# Nanobody variants against DnrO

The target is the DnrO protein from Betaproteobacteria: MKSKYLGVLVSVAFLMSGVTQAAGSASEHQHHSHASSAPQTLQLNAGSKWKTDATLRQVMNDINQAMTKALPRIHRNEFSNEGYQALARTIGQEVAHAVEHCKLEPKADGMLHLLIAELMGGAEAMEGKTTASRKAGAVRVREALKAYGKYFQHPGWTVPRG

The starting nanobody is: EVQLVESGGGVVQPGGSLRLSCAASGFTSRILLMYWYRQAAGIERELIASIALAGVTEYVDSVKGRFTISRDNSENTMYLQMNSLRAEDTGLYYCAAREFDSSGITLEYWGQGTLVTVSS

A model of the two together, with the target as the first chain:
């Protein structure tokens, strides 16, 4: 399988992930370390939503607007493969912008990346590149938008009817 | 430079087990999505499993219940536990990772593959 290859060689984020104490704590780097390193799930910041910056809020607003426009036709099974691909490209562009420019505290950034992975997974399904349907990809994106509102501070945030 | 290096392939009898590893290096940010592909002789590569940063997984039907994908985010390493292996699982197994660039184009990174042979 061949695809376009364009290096994201510009280091955008100095990622000193403080996840050395991820749920799967690394036990002395021995043969059992993988058993304790299960991926984390979204969590609140001690009961409160995570702070956002203006860049993140703009990115999420843009994705939300694109989904709001597309979802009615998606629900009616009237959305073309070209439409799904264009929507996925828009989501990918916005996510790339957030990764390059958002300035969140390390823990908030970690929670954001969990959400971004779901947005990207949904966009990839929309492109027809996974085992899930393109419509399931759109559902995955909408669920990530719902999770964003639950865990992050974003005044005025609402999610398209799904 | 981004590198994905697979290991753990080998020869095994039907019904046996193998555990593949994929070590990622050279990425400047978190690896959001990781994948296992396999390629049997004369066939195009097929996606068999994927895992997101938060652990959300997907599998092709032919491996569900027999293969388990996992990842260690602190070591940037992904695994594939393969149980109940069958002759038709023979092939070259590739690790892959994907990202979108600023234009929304999908960037793909591939390992060189590790060979799994299931034979009696």
């Amino acid at each position: 399988m061949k695809s376009k290859y364009l290096g994201v060689l510009v280091s955008v984020a100095f990622l000193m992930s403080g996840v050395t104490q991820a749920a799967g704590s690394a036990s002395e780097h021995q043969h059992h370390s993988h058993a304790s390193s299960a991926p984390q799930t979204l969590q609140l910041n001690a009961g409160s939503k995570w702070k956002t910056d203006a860049t993140l809020r703009q990115v999420m607003n843009d994705i939300n607007q694109a989904m709001t426009k597309a979802l009615p036709r998606i629900h009616r099974n009237e959305f073309s493969n070209e439409g799904y691909q264009a929507l996925a490209r828009t989501i990918g562009q916005e996510v790339a912008h957030a990764v390059e420019h958002c300035k969140l505290e390390p823990k908030a950034d970690g929670m954001l990346h969990l959400l971004i992975a779901e947005l990207m997974g949904g966009a990839e399904a929309m492109e027809g590149k996974t085992t899930a349907s393109r419509k399931a990809g759109a559902v995955r994106v909408r669920e990530a938008l719902k999770a964003y509102g639950k865990y992050f501070q974003h005044p005025g945030w609402t999610v398209p009817r799904g | 430079e981004v590198q994905l290096v697979e290991s753990g392939g080998g020869v095994v009898q039907p019904g046996g087990s193998l555990r593949l590893s994929c070590a990622a290096s050279g990425f400047t940010s978190r690896i959001l999505l990781m994948y296992w592909y396999r390629q049997a002789a004369g066939i195009e590569r097929e996606l068999i499993a994927s895992i997101a940063l938060a652990g959300v997984t997907e599998y092709v039907d032919s491996v569900k219940g027999r293969f388990t994908i996992s990842r260690d985010n602190s070591e940037n390493t992904m695994y594939l536990q393969m149980n109940s292996l069958r002759a038709e699982d023979t092939g070259l197994y590739y690790c892959a990772a994907r990202e979108f660039d600023s234009s929304g184009i999908t960037l793909e990174y591939w390992g060189q593959g590790t060979l799994v042979t299931v034979s009696s």

All structures and binding outcomes here are computed predictions, and none comes from an assay.

## The CDR3 base and CDR2

Round 1 combines G55R in CDR2 with Y109D in CDR3 (numbering is sequential along each chain, not by an antibody scheme). G55 grazes target P39, and Y109 rests against target Y5. The predicted effect is a far looser hold, so the start remains the reference, the best design so far. The variant has no reliable pose. Losing an aromatic contact or crowding the glycine site could each be responsible.

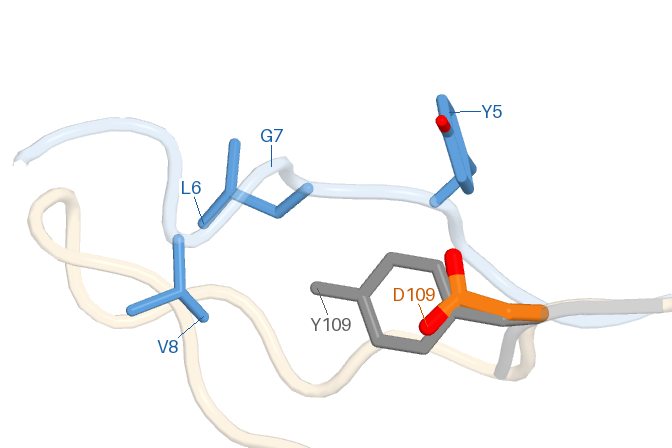
Y109D laid onto the reference pose near target Y5 and L6, with the old side chain gray, the new one orange and target residues blue. Here and below, any dashes link polar atoms that lie close in one sampled model; the text goes by what most predictions agree on, which may be fewer bonds.

Round 2 makes R98H in CDR3, where the arginine lies against target E124 and forms a salt bridge with it. Carrying R98H, the binder is expected to attach far less firmly, and no convincing pose emerges. Histidine is shorter and mostly neutral, so it probably cannot sustain the ion pair.

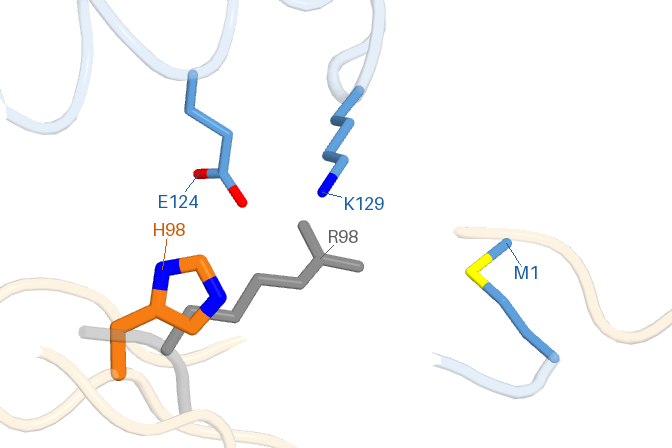
R98H laid onto the reference pose, with target E124 and K129.

Round 3 tests Y109H alone, replacing the ring that meets target Y5. This variant is predicted to perform far worse than the reference. H109 finds no lasting partner, the binder shifts, and its A54 leaves target L114. Together with round 1, this suggests that the tyrosine supports the starting pose, through its contact or by shaping CDR3.

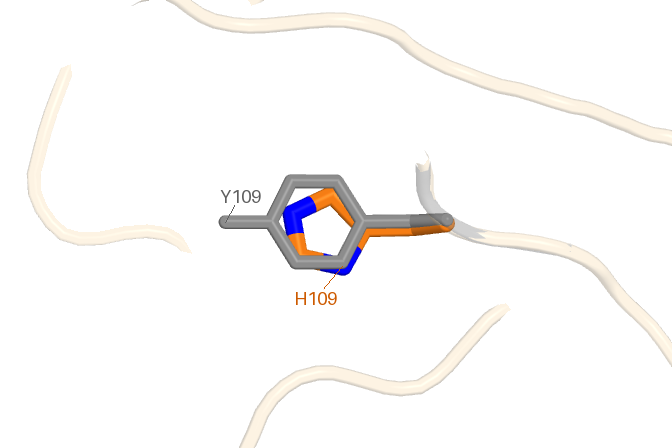
Y109H with the old binder laid onto the new pose and no target residue close enough to draw.

## CDR1 and its neighbors

Round 4 makes R30I in CDR1. R30 forms a salt bridge with target D109 and leans on target H113. Predicted binding is greatly weakened relative to the reference. In a shifted pose, I30 keeps only the histidine contact, apparently giving up the ion pair for nothing in return.

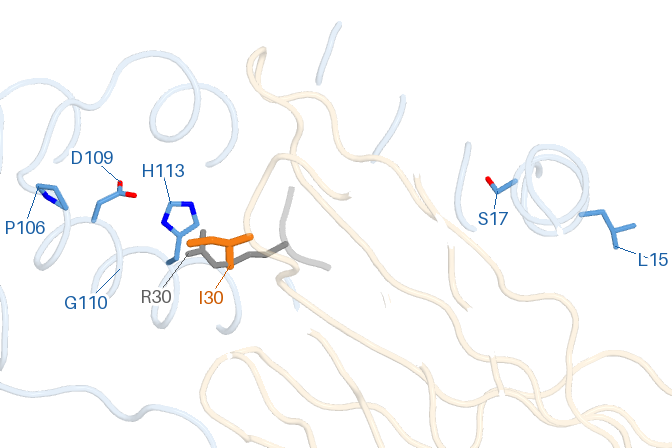
R30I beside target D109, G110 and H113.

Round 5 pairs Y35K with G55Q. Y35 hydrogen-bonds to target E124, while G55 sits at the edge of target P39. The modelled hold is looser, and neither mutation is kept. K35 makes a salt bridge with target E124, and Q55 lies against target Q40 and hydrogen-bonds to it. As the pose moves, binder N73 also bonds to target Q40 and the P39 backbone. These gains do not explain the loss, though new polar contacts may fail to repay the cost of shedding water.

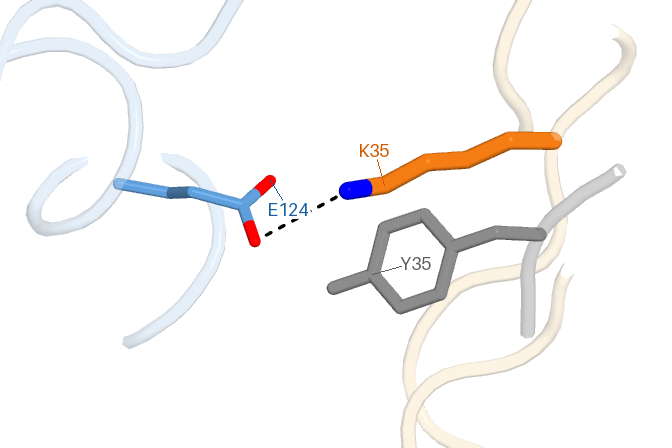
Y35K beside target E124.

Round 6 tries R30Y, again replacing the arginine that engages target D109 and H113. With tyrosine here, the binder is predicted to attach far more firmly, and this becomes the reference. Y30 spreads across target A38, G110 and H113. The pose adjusts, and binder R98 loses its packing against target E124, though not its salt bridge. A broad ring probably suits the surface over a helical glycine better than either arginine or the smaller, branched isoleucine.

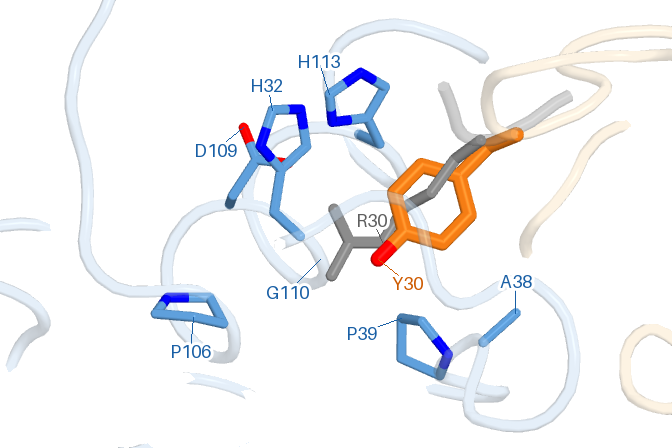
R30Y among target A38, P39, D109, G110 and H113.

Round 7 combines Y30K with D101I in CDR3. Y30 covers target A38, G110 and H113, whereas D101 only brushes target A96. The variant performs far worse than the reference in the prediction. The binder moves, K30 retains just target H113, and I101 stays marginal. Loss of the ring is the likelier cause, although the two mutations are not separated.

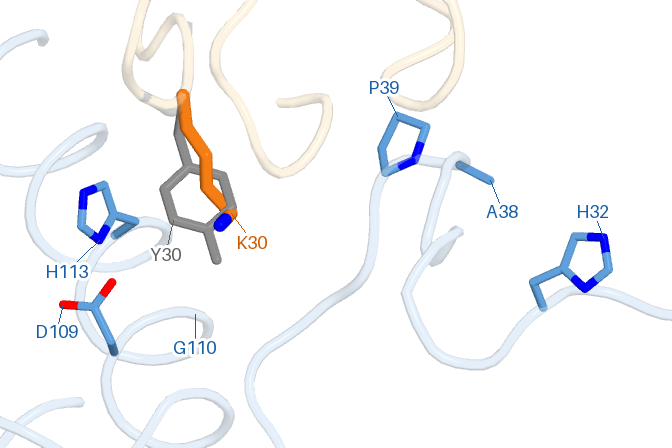
Y30K near target A38, G110 and H113.

## Across the three loops

Round 8 makes Y59N in CDR2 and E99M in CDR3. Y59 scarcely reaches target T131, and E99 has no consistent target partner. Computed binding improves, and both mutations enter the reference. Neither new side chain adds a contact, but the binder resettles: its V60 meets target T131, and its F100 trades target G92 for target V99. The benefit looks indirect, perhaps through loop shape, and cannot be assigned to either mutation.

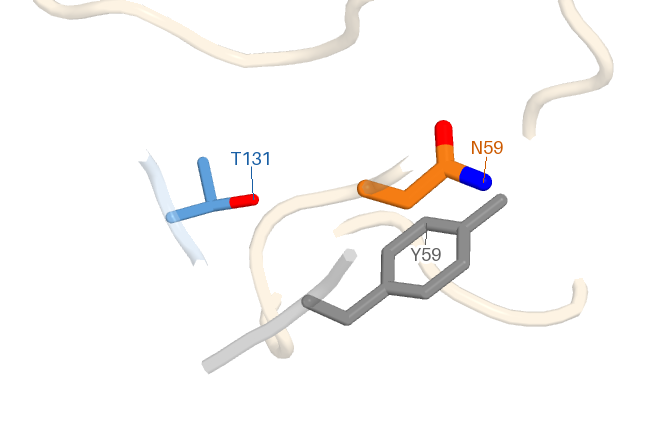
Y59N beside target T131.

Round 9 pairs L53Q with D101E. L53, in CDR2, sits against target H113 and L114, while D101 now skims target V99. The predicted hold is far looser, with no dependable pose to inspect. I suspect the polar amide is a poor substitute for leucine on this helix face, but D101E may contribute.

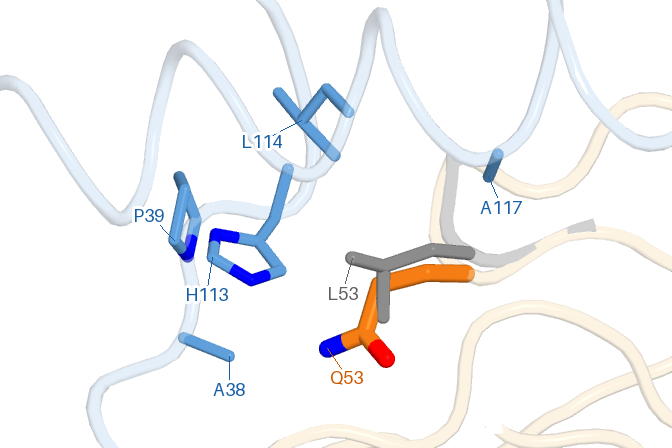
L53Q laid onto the reference pose, with target H113, L114 and A117.

Round 10 introduces Y30R and D101R, replacing the ring on target A38, G110 and H113 and the aspartate near target V99. Carrying both arginines, the binder is expected to attach far less firmly. R30 regains target D109 and still touches H113, R101 pairs with target E100, and binder S102 picks up target A96, H97 and E100. In this altered pose, however, binder Y35 loses its hydrogen bond to target E124, and binder F100 comes off target V95 and A96. The new salt bridges seem a poor trade for the aromatic contacts.

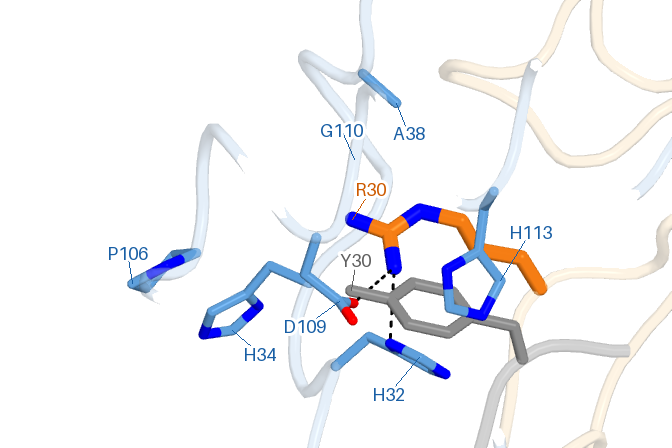
Y30R among target A38, D109, G110 and H113.

Round 11 combines N59Y with R98K. N59 lightly touches target T131, and R98 both packs and pairs with target E124. The variant is predicted to perform about on par with the reference, which stays in place. After a shift in pose, Y59 makes a backbone hydrogen bond with target T131, and K98 preserves the salt bridge. Set beside the histidine in round 2, this suggests that position 98 needs a positive charge with enough reach, although N59Y could mask a cost.

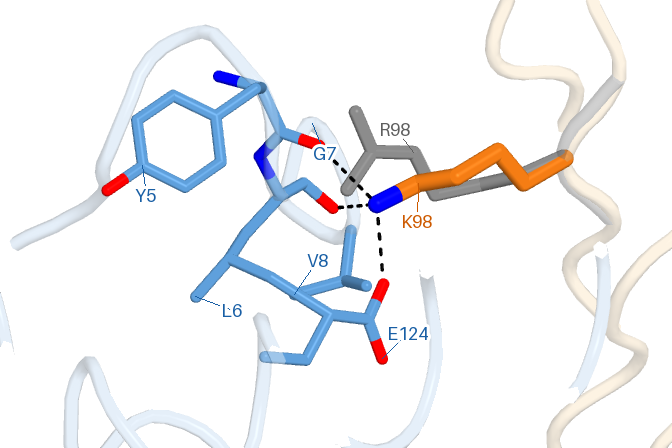
R98K with the old binder laid onto the new pose, showing target Y5, L6 and E124.

Round 12 makes Y30R alone, taking the ring off target A38, G110 and H113. Modelled binding is much weaker than for the reference. The pose changes, and R30 again pairs with target D109 and lies against target H113. This mirrors round 6 and shows that Y30R suffices for a large loss without D101R. Ring packing appears to be worth more here than charge pairing.

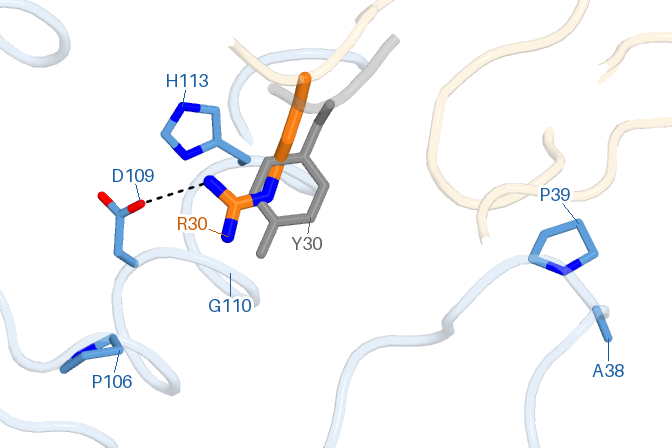
Y30R beside target A38, P39, D109 and H113.

## Around the interface rim

Round 13 pairs N59Y with T106L in CDR3. N59 is at the fringe of target T131, and T106 has no persistent contact. The predicted hold is tighter, and this variant becomes the reference. Y59 remains peripheral, L106 just reaches target M120, and binder E58 loses a hydrogen bond to target T130 as the pose adjusts. Leucine may extend the nonpolar patch around that methionine, but so light a contact explains little, and neither mutation is isolated.

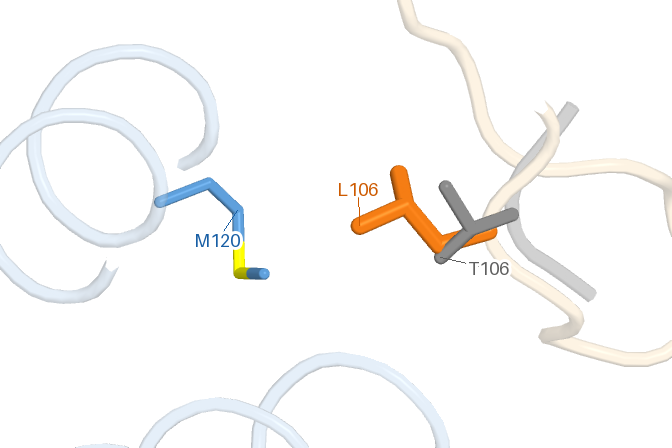
T106L beside target M120.

Round 14 makes A54W in CDR2, where the alanine methyl nestles against target L114. With tryptophan, the binder is expected to attach far less firmly, and it cannot be placed with confidence. The indole is probably too large for the space and pushes CDR2 off the helix.

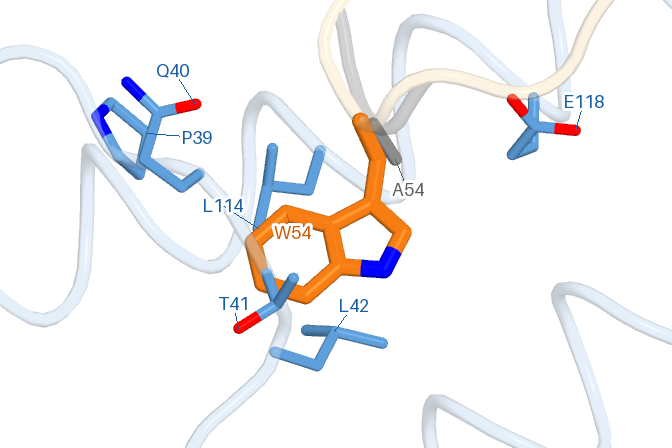
A54W laid onto the reference pose, with target P39, Q40, L114 and E118.

Round 15 combines S29Y in CDR1 with Y59I. The old residues make only glancing contacts, S29 with target H113 and Y59 with target T131. The variant is predicted to perform about as well as the reference and is not carried forward. Y29 finds no stable partner, I59 stays marginal, and binder E58 recovers its bond to target T130 in a shifted pose. Both positions probably contribute little directly.

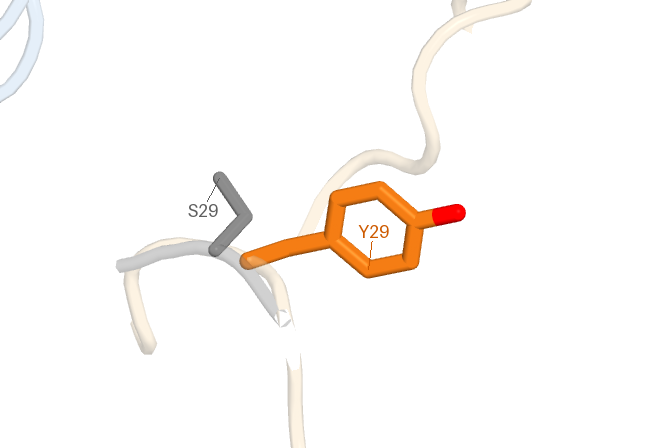
S29Y with the old binder laid onto the new pose and no target residue near enough to draw.

## The whole interface

The best design comes from round 13. It carries R30Y, E99M and T106L, with position 59 back to tyrosine, and is predicted to bind far better than the start, through a confidently modelled interface.

Its sequence is: EVQLVESGGGVVQPGGSLRLSCAASGFTSYILLMYWYRQAAGIERELIASIALAGVTEYVDSVKGRFTISRDNSENTMYLQMNSLRAEDTGLYYCAARMFDSSGILLEYWGQGTLVTVSS

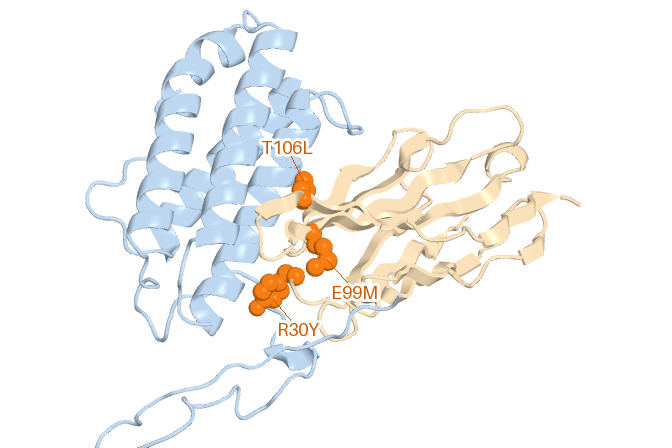
The final complex, with the target pale blue, the binder pale orange and side chains that differ from the start as orange spheres.

The predictions favor a largely nonpolar grip on the target's helices. The clearest preference is tyrosine at binder position 30, covering target A38, P39, G110 and H113. Binder L53 and A54 meet target L114, and appear to need a hydrophobic and a small side chain, respectively. Binder L32 and L33 cover target I116, A117, M120 and G121, while binder F100 spans target V95, A96, V99, I116 and M120, though these three positions were never varied.

At target E124, the favored partners are a long positive side chain at binder position 98 and, less certainly, tyrosine at 35. Binder M99 and L106 each arrive in a favorable pair, without individual proof. Binder Y109 is worth keeping, although its early contact is absent from the final interface.

The predictions argue against arginine, isoleucine and probably lysine at 30, bulk at 54, histidine at 98 and probably a polar residue at 53. Above all, they disfavor giving up an aromatic contact to gain a salt bridge.